Walking a minibinder across the surface of a Fibrella nucleotidyltransferase domain

The target is a nucleotidyltransferase domain-containing protein from Fibrella, and the binder is a 67-residue minibinder.

Target sequence: MEAQLIAPDRLAHIPDHVRHVLAQVKRELVDYYGDRLQKLVLFGSYARGDFHDESDIDLMPVIDGTSKDDLKSEGLFDIMYPHLLQDGIKVSVIPSLAHQYECANTFLLMFIHKDGIEL
Starting binder sequence: QSYEEAKESFLLSEIAVDLLEIAEEVEDKKTFQEIKKILKKIDKKLGGKYSAVERYAKAVFKVKDNQ

The two are predicted to dock like this:
């Protein structure tokens, strides 16, 4: 069973084939992070609605953890790369520690809080 | 794009985010300009495509260049 996407009204502008990739990647990230995954936020052009044919899917998994090691960044490339090969879509994953996400003290985090769509 | 080329692009993007966080906080104008030069080289190597990192960079540069 595919992982359920939250907020379907906010995803109505996203093409069906992209929504399918989002659901697949969400399942993969849920499996990868387990219970530490607090939420998954779509951001960037797909969240804003100004995407084009070659736009990245931009995702921020929000991770319950205390250090950058808890982000497990080294393993993310092998989750993202098959989607480039098979779907022609670059998936960009920028994980954040939950306490840093909640502080929102960078422009990037402020943009994500403004425009992001929780999946 | 080969696995090795795609992985290099992934790593450069991670480095770009880290550098932008530093550039956003740095007060020394010479250090900021050096970071900006590095970020421009990374962007050129990545092909200059629209991305969330590009929007972040534009915001940081706009604010810091006016200080």
């Amino acid at each position: 069973m595919e992982a359920q996407l939250i907020a379907p009204d906010r995803l109505a502008h996203i093409p069906d084939h992209v929504r399918h990739v989002l659901a697949q990647v969400k399942r993969e990230l849920v499996d990868y992070y387990g219970d530490r995954l607090q939420k998954l936020v779509l951001f960037g052009s797909y969240a804003r609605g100004d995407f084009h044919d070659e736009s990245d899917i931009d995702l921020m998994p929000v991770i319950d953890g205390t250090s950058k090691d808890d982000l497990k960044s080294e393993g993310l490339f092998d989750i993202m790369y098959p989607h480039l090969l098979q779907d022609g879509i670059k998936v960009s994953v920028i994980p954040s520690l939950a306490h840093q996400y909640e502080c929102a003290n960078t422009f990037l985090l402020m943009f994500i809080h403004k425009d992001g769509i929780e999946l | 794009q080969s696995y090795e080329e795609a992985k290099e692009s992934f790593l450069l993007s991670e480095i770009a985010v880290d550098l932008l966080e530093i550039a956003e906080e740095v007060e020394d104008k010479k250090t900021f300009q050096e970071i900006k030069k590095i970020l421009k080289k990374i962007d050129k190597k990545l092909g200059g495509k629209y991305s969330a990192v590009e929007r972040y960079a534009k915001a940081v540069f706009k604010v810091k260049d006016n200080q």

The binding site on the target is largely greasy. One patch is formed by Leu76, Phe77, Met80, Tyr81 and Leu84, and another by Phe107, Leu108 and Phe111. Around them lie polar and charged residues, among them Arg48, Asp56, Asp58, Lys68, Asp78 and Lys90. In the starting design, binder helix 1 lay along the first patch through Tyr3, Ala6, Lys7 and Phe10, while its Glu24 reached Phe107. Binder helix 3 covered the second patch through Arg55, Tyr56, Ala59, Val60 and Val63. All the structures here are models, and every effect on binding was computed from those modeled interfaces, not measured. Each variant below was built on the best design up to that point, called the template.

1. The first variant carried Y50L, V53I and A59V. Tyr50, in a binder loop, had no steady contact with the target; Val53, on helix 3, only grazed target Ile94; Ala59, on the same helix, packed on Phe107 and Phe111. Carrying these changes, the binder was predicted to be about as strong as the template, which therefore stayed in place. Val59 rested on the same two phenylalanines, Ile53 still grazed Ile94, and Leu50 found no partner. With the contacts unchanged, a similar prediction is unsurprising.

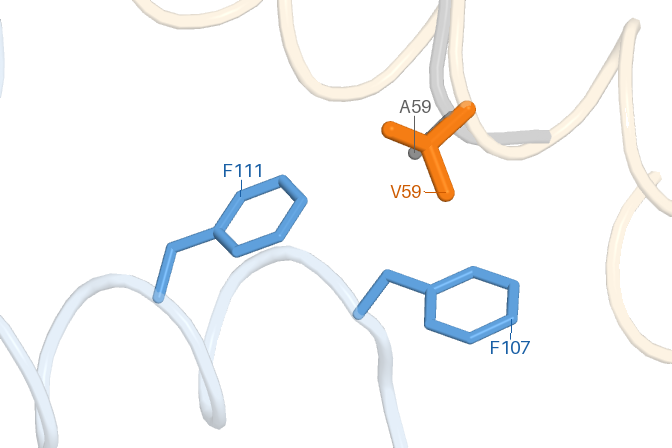
Close-up of A59V, with the old side chain in gray, the new one in orange and target residues Phe107 and Phe111 in blue. The close-ups each come from a single predicted structure, whose polar contacts are dashed; only those that persist from model to model count as bonds in the text.

2. The next variant combined S51P, Y56W and A59H, all on helix 3. Ser51 sat at the edge of target Asp56, Tyr56 packed on Phe107 and Leu108, and Ala59 packed on Phe107 and Phe111. Modeling suggested that, with these three changes, the binder gained affinity, and it became the new template. Trp56 kept its old contacts and added Thr106, and His59 stayed on both phenylalanines. Elsewhere, the Lys49 backbone now hydrogen bonded to Lys90, Tyr50 packed on Lys90, and Arg55 lost its salt bridge with Asp115. The larger aromatic surface of tryptophan probably helped, but the three changes were not separated.

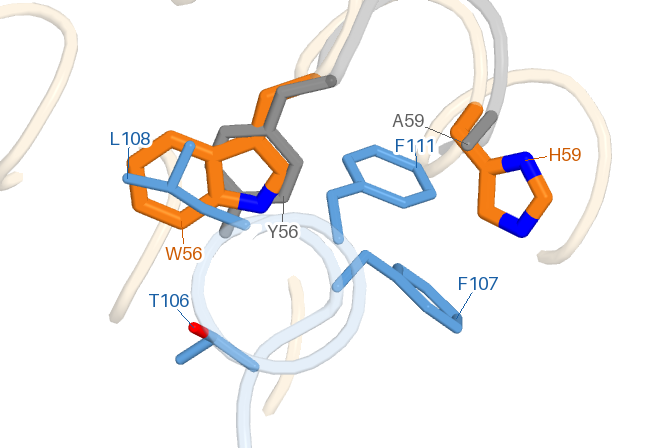
Close-up of Y56W and A59H beside target residues Thr106, Phe107, Leu108 and Phe111.

3. R55Q was tried alone. Arg55, on helix 3, packed on target Phe111 while lying close to Arg48, a residue of like charge. The change was predicted to weaken binding greatly, so the template kept its arginine. Gln55 still packed on Phe111 and no longer set a positive charge near Arg48, which might have been expected to help. The contacts do not explain this result.

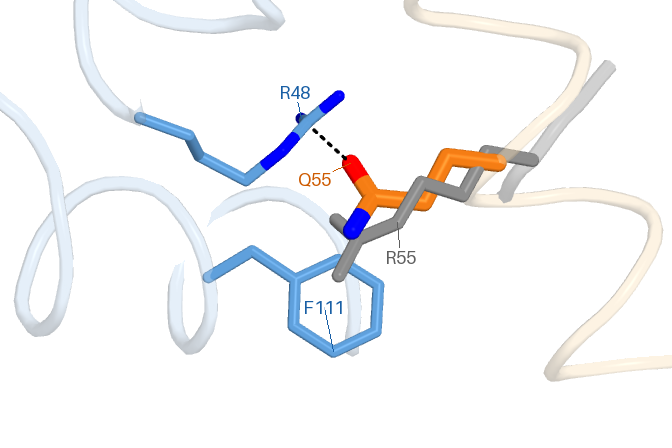
Close-up of R55Q with target residues Arg48 and Phe111.

4. K7P, F10E and E14Y all fell on helix 1. Lys7 packed on target Phe77, Phe10 packed on Phe77 and Met80, and Glu14 brushed Ser73. In this binder, the three changes together were predicted to reduce binding sharply, and none was kept. The model could not place the variant reliably, so its new contacts cannot be read. One likely problem is Glu10, which would bring a negative charge to a greasy part of the target.

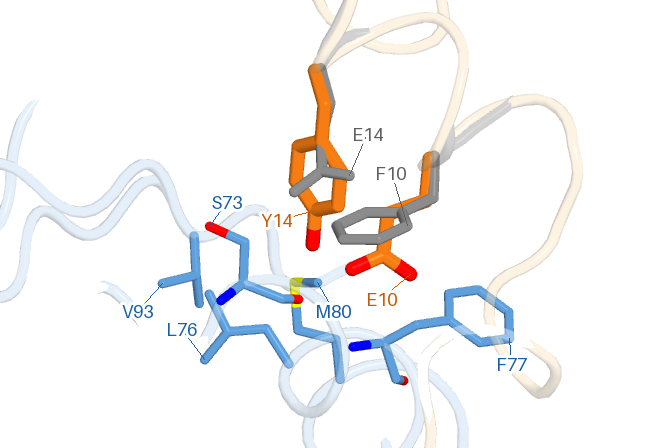
Close-up of F10E and E14Y, with the variant laid onto the earlier design's pose, near target residues Ser73, Leu76, Phe77, Met80 and Val93.

5. Y50D, A52M and V60I came together. Tyr50 packed on target Lys90, Ala52 on Phe43, and Val60 on Phe107. Following these changes, the binder was expected to hold the target far less tightly, and the template stood. Met52 and Ile60 kept the contacts of the residues they replaced. Asp50 lay near Asp58 of the target, the Lys49 backbone bond to Lys90 was gone, and Trp56 no longer reached Thr106. Two negative charges side by side probably contributed, though the other changes cannot be cleared.

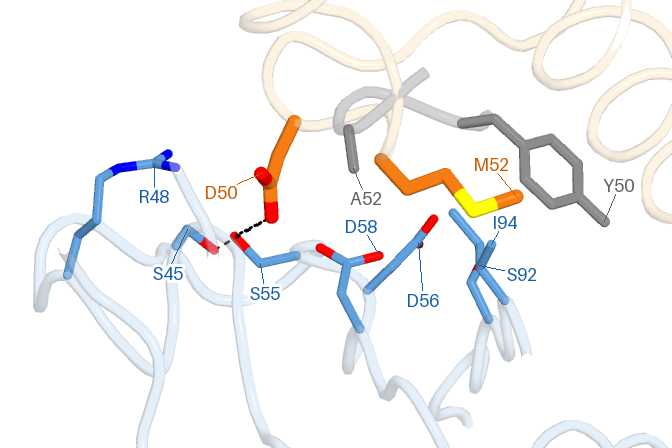
Close-up of A52M and Y50D with target residues Ser45, Arg48, Ser55, Asp56, Asp58, Ser92 and Ile94.

6. Y3M changed a single residue near the start of helix 1. Tyr3 packed on target Phe77 and Tyr81, hydrogen bonded to Asp78, and made a backbone hydrogen bond to Tyr81. Carrying Y3M, the binder was probably much weaker than the template, so Tyr3 remained. Met3 kept the packing and the backbone bond but lost the link to Asp78, which its nonpolar side chain cannot replace. That loss is the likeliest reason, although contacts made by Gln1, Lys49 and Arg55 also disappeared.

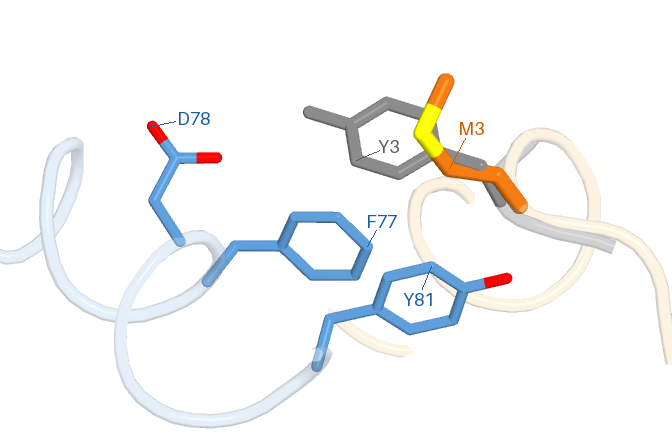
Close-up of Y3M with target residues Phe77, Asp78 and Tyr81.

7. This variant joined K7R, E25K and K49S. Lys7 packed on target Phe77, Glu25 on helix 1 grazed Asn105, and the backbone of loop residue Lys49 hydrogen bonded to Lys90. Modeling suggested that the binder lost a great deal of affinity with these changes, and they were dropped. No dependable placement emerged, so the contacts offer no explanation and the three changes cannot be told apart.

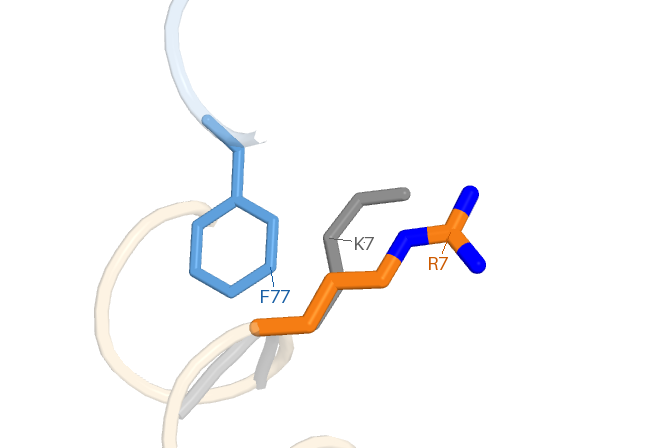
Close-up of K7R, with the variant laid onto the earlier design's pose, near target residue Phe77.

8. V63F was a single change toward the end of helix 3, where Val63 packed on target Phe107. It was predicted to strengthen binding, and Phe63 was carried forward in a new template. The partner was still Phe107. The gain probably reflects the larger, aromatic side chain, which can offer more surface to the target's own aromatic ring.

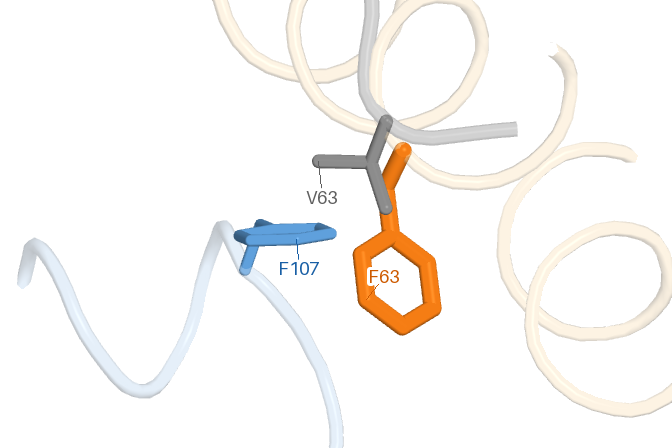
Close-up of V63F with target residue Phe107.

9. W56R replaced the tryptophan on helix 3 that packed on target Thr106, Phe107 and Leu108. In this binder, the change was predicted to cut binding severely, and Trp56 was retained. The variant could not be placed with confidence. A likely reason is that arginine swaps a broad aromatic surface for a charge beside Phe107 and Leu108.

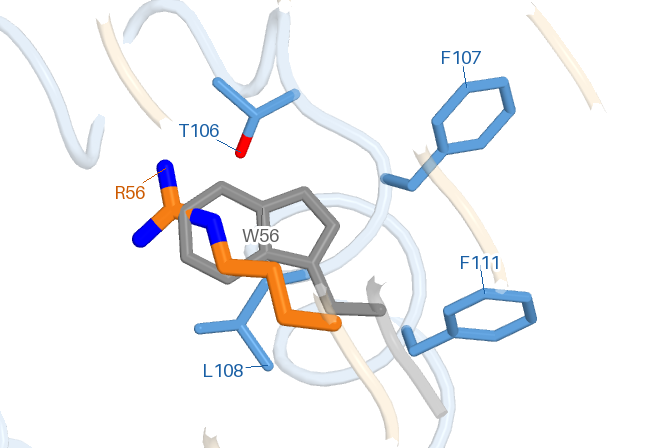
Close-up of W56R with target residues Thr106, Phe107, Leu108 and Phe111.

10. Y3I, E14D and D18Q were all on helix 1. Tyr3 made the packing and hydrogen bonds described above, Glu14 brushed target Ser73, and Asp18 formed a salt bridge with Lys68. Following these changes, the binder was predicted to grip the target much less tightly, and the template was unchanged. Ile3 still packed on Phe77 and Tyr81 but made neither hydrogen bond, and the Gln1 backbone bond to Tyr81 went too. Asp14 still touched Ser73, and Phe10 added Leu76. Gln18, being neutral, only grazed Lys68. The lost polar and charged links probably matter, in shares that cannot be assigned.

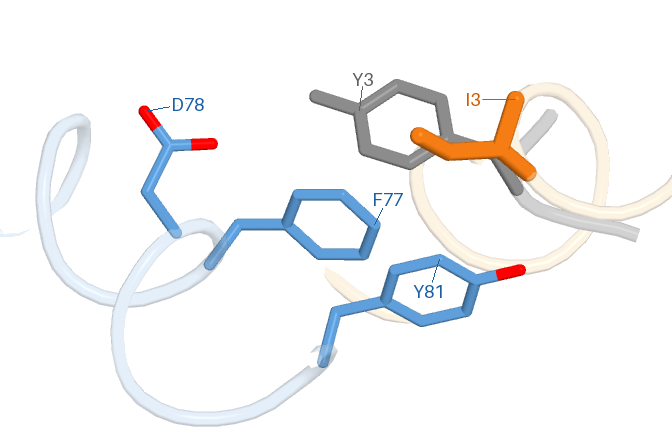
Close-up of Y3I with target residues Phe77, Asp78 and Tyr81.

11. Y3F returned to the same position with a narrower question, since phenylalanine is tyrosine without its hydroxyl group. Tyr3 still packed on Phe77 and Tyr81 and hydrogen bonded to Asp78. Carrying Y3F, the binder was probably far weaker than the template, which kept Tyr3. The model gave no trustworthy placement. Because only the hydroxyl was removed, its polarity is the likely missing ingredient.

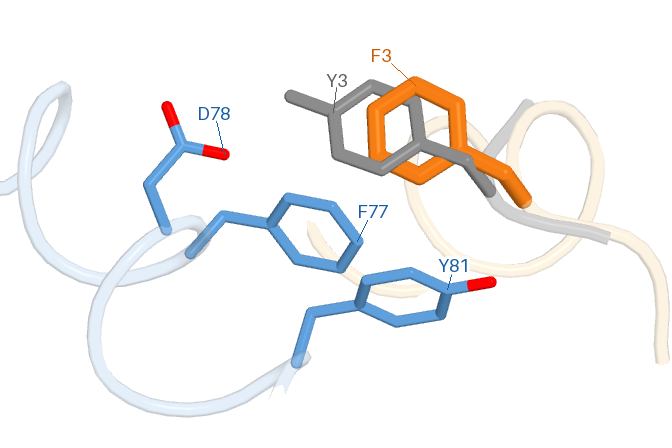
Close-up of Y3F, with the variant laid onto the earlier design's pose, near target residues Phe77, Asp78 and Tyr81.

12. F10V, E24T and Y50Q were spread over helix 1 and the loop. Phe10 packed on target Phe77 and Met80. Glu24 packed on Thr106 and Phe107, and its side chain hydrogen bonded to the backbone of Phe107. Tyr50 packed on Lys90 and Ser92. Modeling suggested a large loss of affinity with all three changes, and none was adopted. The pose was again unreliable. Valine and glutamine both give up aromatic surface, a plausible but unisolated cause.

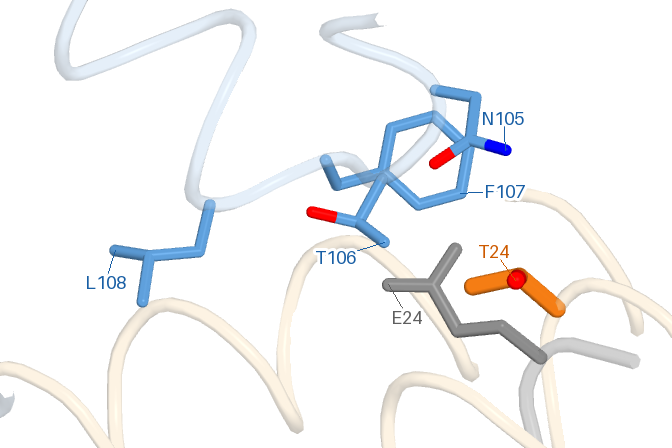
Close-up of E24T with target residues Asn105, Thr106, Phe107 and Leu108.

13. Y50W tested the loop position alone, where Tyr50 packed on target Lys90 and Ser92. The change was predicted to weaken binding greatly, and Tyr50 stayed. Trp50 settled on no target residue, and the Lys49 backbone lost its hydrogen bond to Lys90. The bulkier ring may simply not fit where tyrosine did.

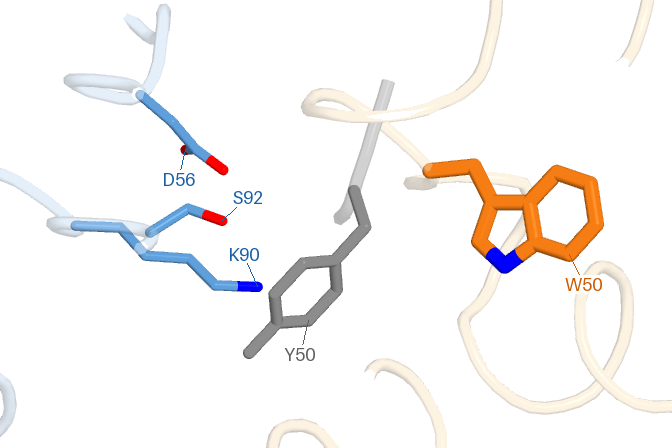
Close-up of Y50W with target residues Asp56, Lys90 and Ser92.

14. E25Q, P51S and H59E were combined. Glu25 had no steady partner, Pro51 grazed target Asp56, and His59 packed on Phe107 and Phe111. In this binder, the set was predicted to reduce binding strongly, and the template held. Glu59 still touched both phenylalanines, and Arg55 regained a salt bridge with Asp115. Gln1 and Phe10 also picked up contacts, with Leu84 and Leu76. Against that, Ser51 lost its touch on Asp56, and the contacts of Lys49 and Tyr50 with Lys90 vanished. A negative charge between two phenylalanines is one probable cost, but the variant does not isolate it.

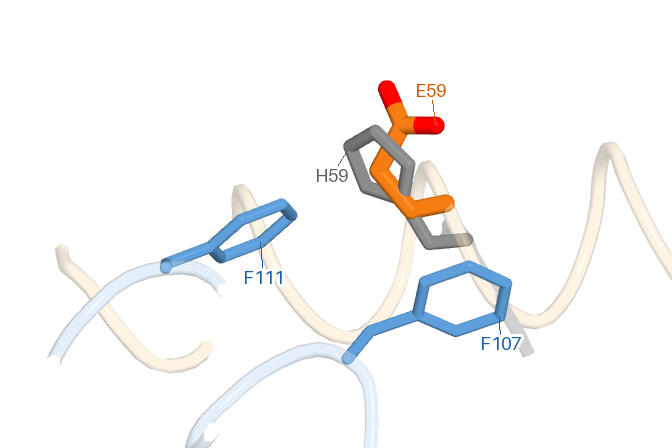
Close-up of H59E with target residues Phe107 and Phe111.

15. Y3W, A52L and V60T were made together. Tyr3 had its packing and hydrogen bonds at Phe77, Asp78 and Tyr81, Ala52 packed on target Phe43, and Val60 packed on Phe107. Following these changes, the binder was expected to bind far less tightly, and all three were set aside. With no reliable pose, the contacts cannot say which change did the harm.

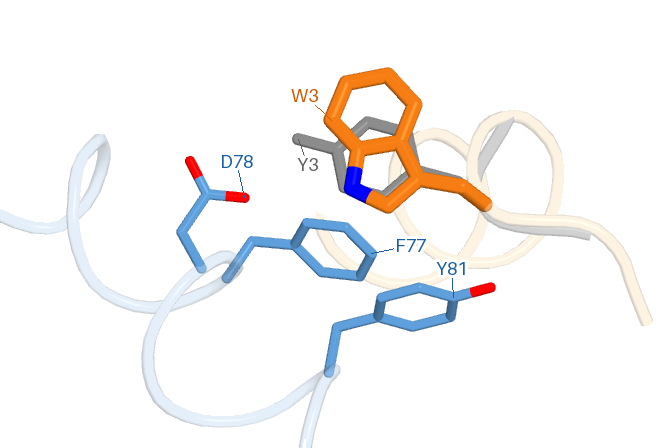
Close-up of Y3W, with the variant laid onto the earlier design's pose, near target residues Phe77, Asp78 and Tyr81.

16. F10H was a lone change on helix 1, where Phe10 packed on target Phe77 and Met80. Carrying it, the binder was probably much weaker than the template, so Phe10 was kept. His10 held on to Phe77 but lost Met80. Arg55 gained packing on Arg48, while Trp56 lost Thr106. Histidine is smaller and more polar than phenylalanine, which probably suits this greasy patch less well.

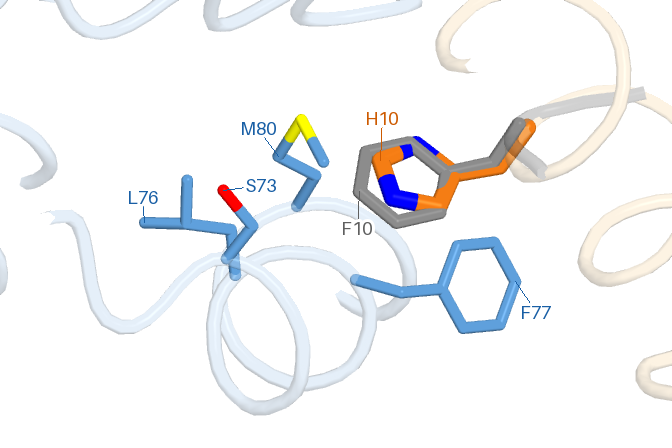
Close-up of F10H with target residues Ser73, Leu76, Phe77 and Met80.

17. Y50F, R55Y and F63D were combined. Tyr50 packed on target Lys90 and Ser92, Arg55 packed on Phe111 near Arg48, and Phe63 packed on Phe107. Modeling suggested that the binder lost much of its affinity, and the template was left alone. The whole pose shifted. Phe50 moved to Ile94, Tyr55 packed on Leu108 and Phe111, and Pro51 gained Phe43 and Asp58. Asp63 touched nothing steadily, and Trp56 lost Thr106 and Phe107. Putting a charge in place of the phenyl ring at 63 probably hurt, though the other two changes may share the blame.

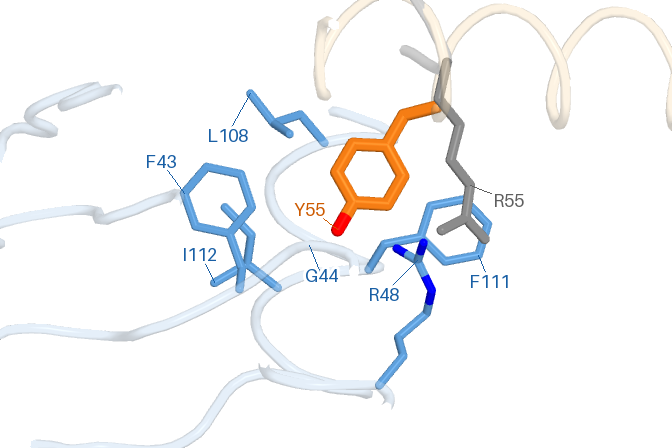
Close-up of R55Y with target residues Phe43, Gly44, Arg48, Leu108, Phe111 and Ile112.

The best design is the template that emerged from variant 8. It differs from the start by S51P, Y56W, A59H and V63F, and is predicted to bind far more strongly.

Final binder sequence: QSYEEAKESFLLSEIAVDLLEIAEEVEDKKTFQEIKKILKKIDKKLGGKYPAVERWAKHVFKFKDNQ

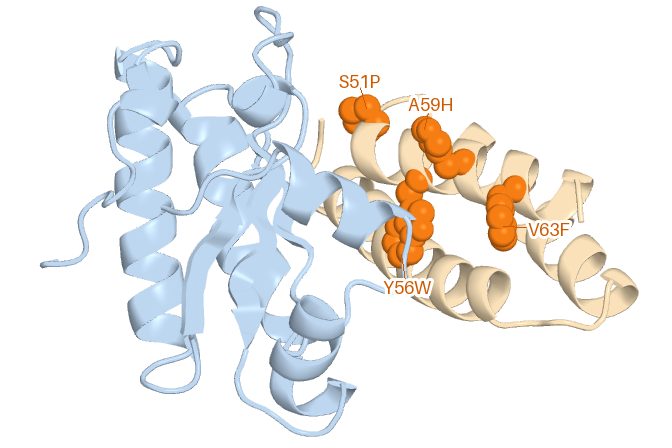
The whole final complex, with the target in pale blue, the binder in pale orange, and the side chains that differ from the start as orange spheres.

What the predictions favor is a binder that covers both greasy patches and keeps a few well-placed polar links. At position 3 they favor tyrosine: Met and Phe each failed alone, and Ile and Trp failed in company, so packing without the hydroxyl seems insufficient. Position 10 wants a large greasy ring for Phe77 and Met80; His was much worse alone, as were Val and Glu within sets.

On helix 3, position 56 favors a broad aromatic, with arginine a poor substitute, and position 63 favors phenylalanine over valine against Phe107. Histidine at 59 arrived with a gain it shares with Pro51 and Trp56, while glutamate there came with a loss. Arg55 is worth keeping, for reasons the contacts do not reveal.

In the loop, Tyr50 appears best left alone once it packs on Lys90: Trp failed singly, and Asp, Gln and Phe failed in sets. Acidic side chains at 18 and 21 face Lys68, and Glu24 holds the Phe107 backbone; keeping them is sensible, though none was tested alone. Above all, the predictions advise against placing charges on the greasy patches, or negative charges beside Asp58.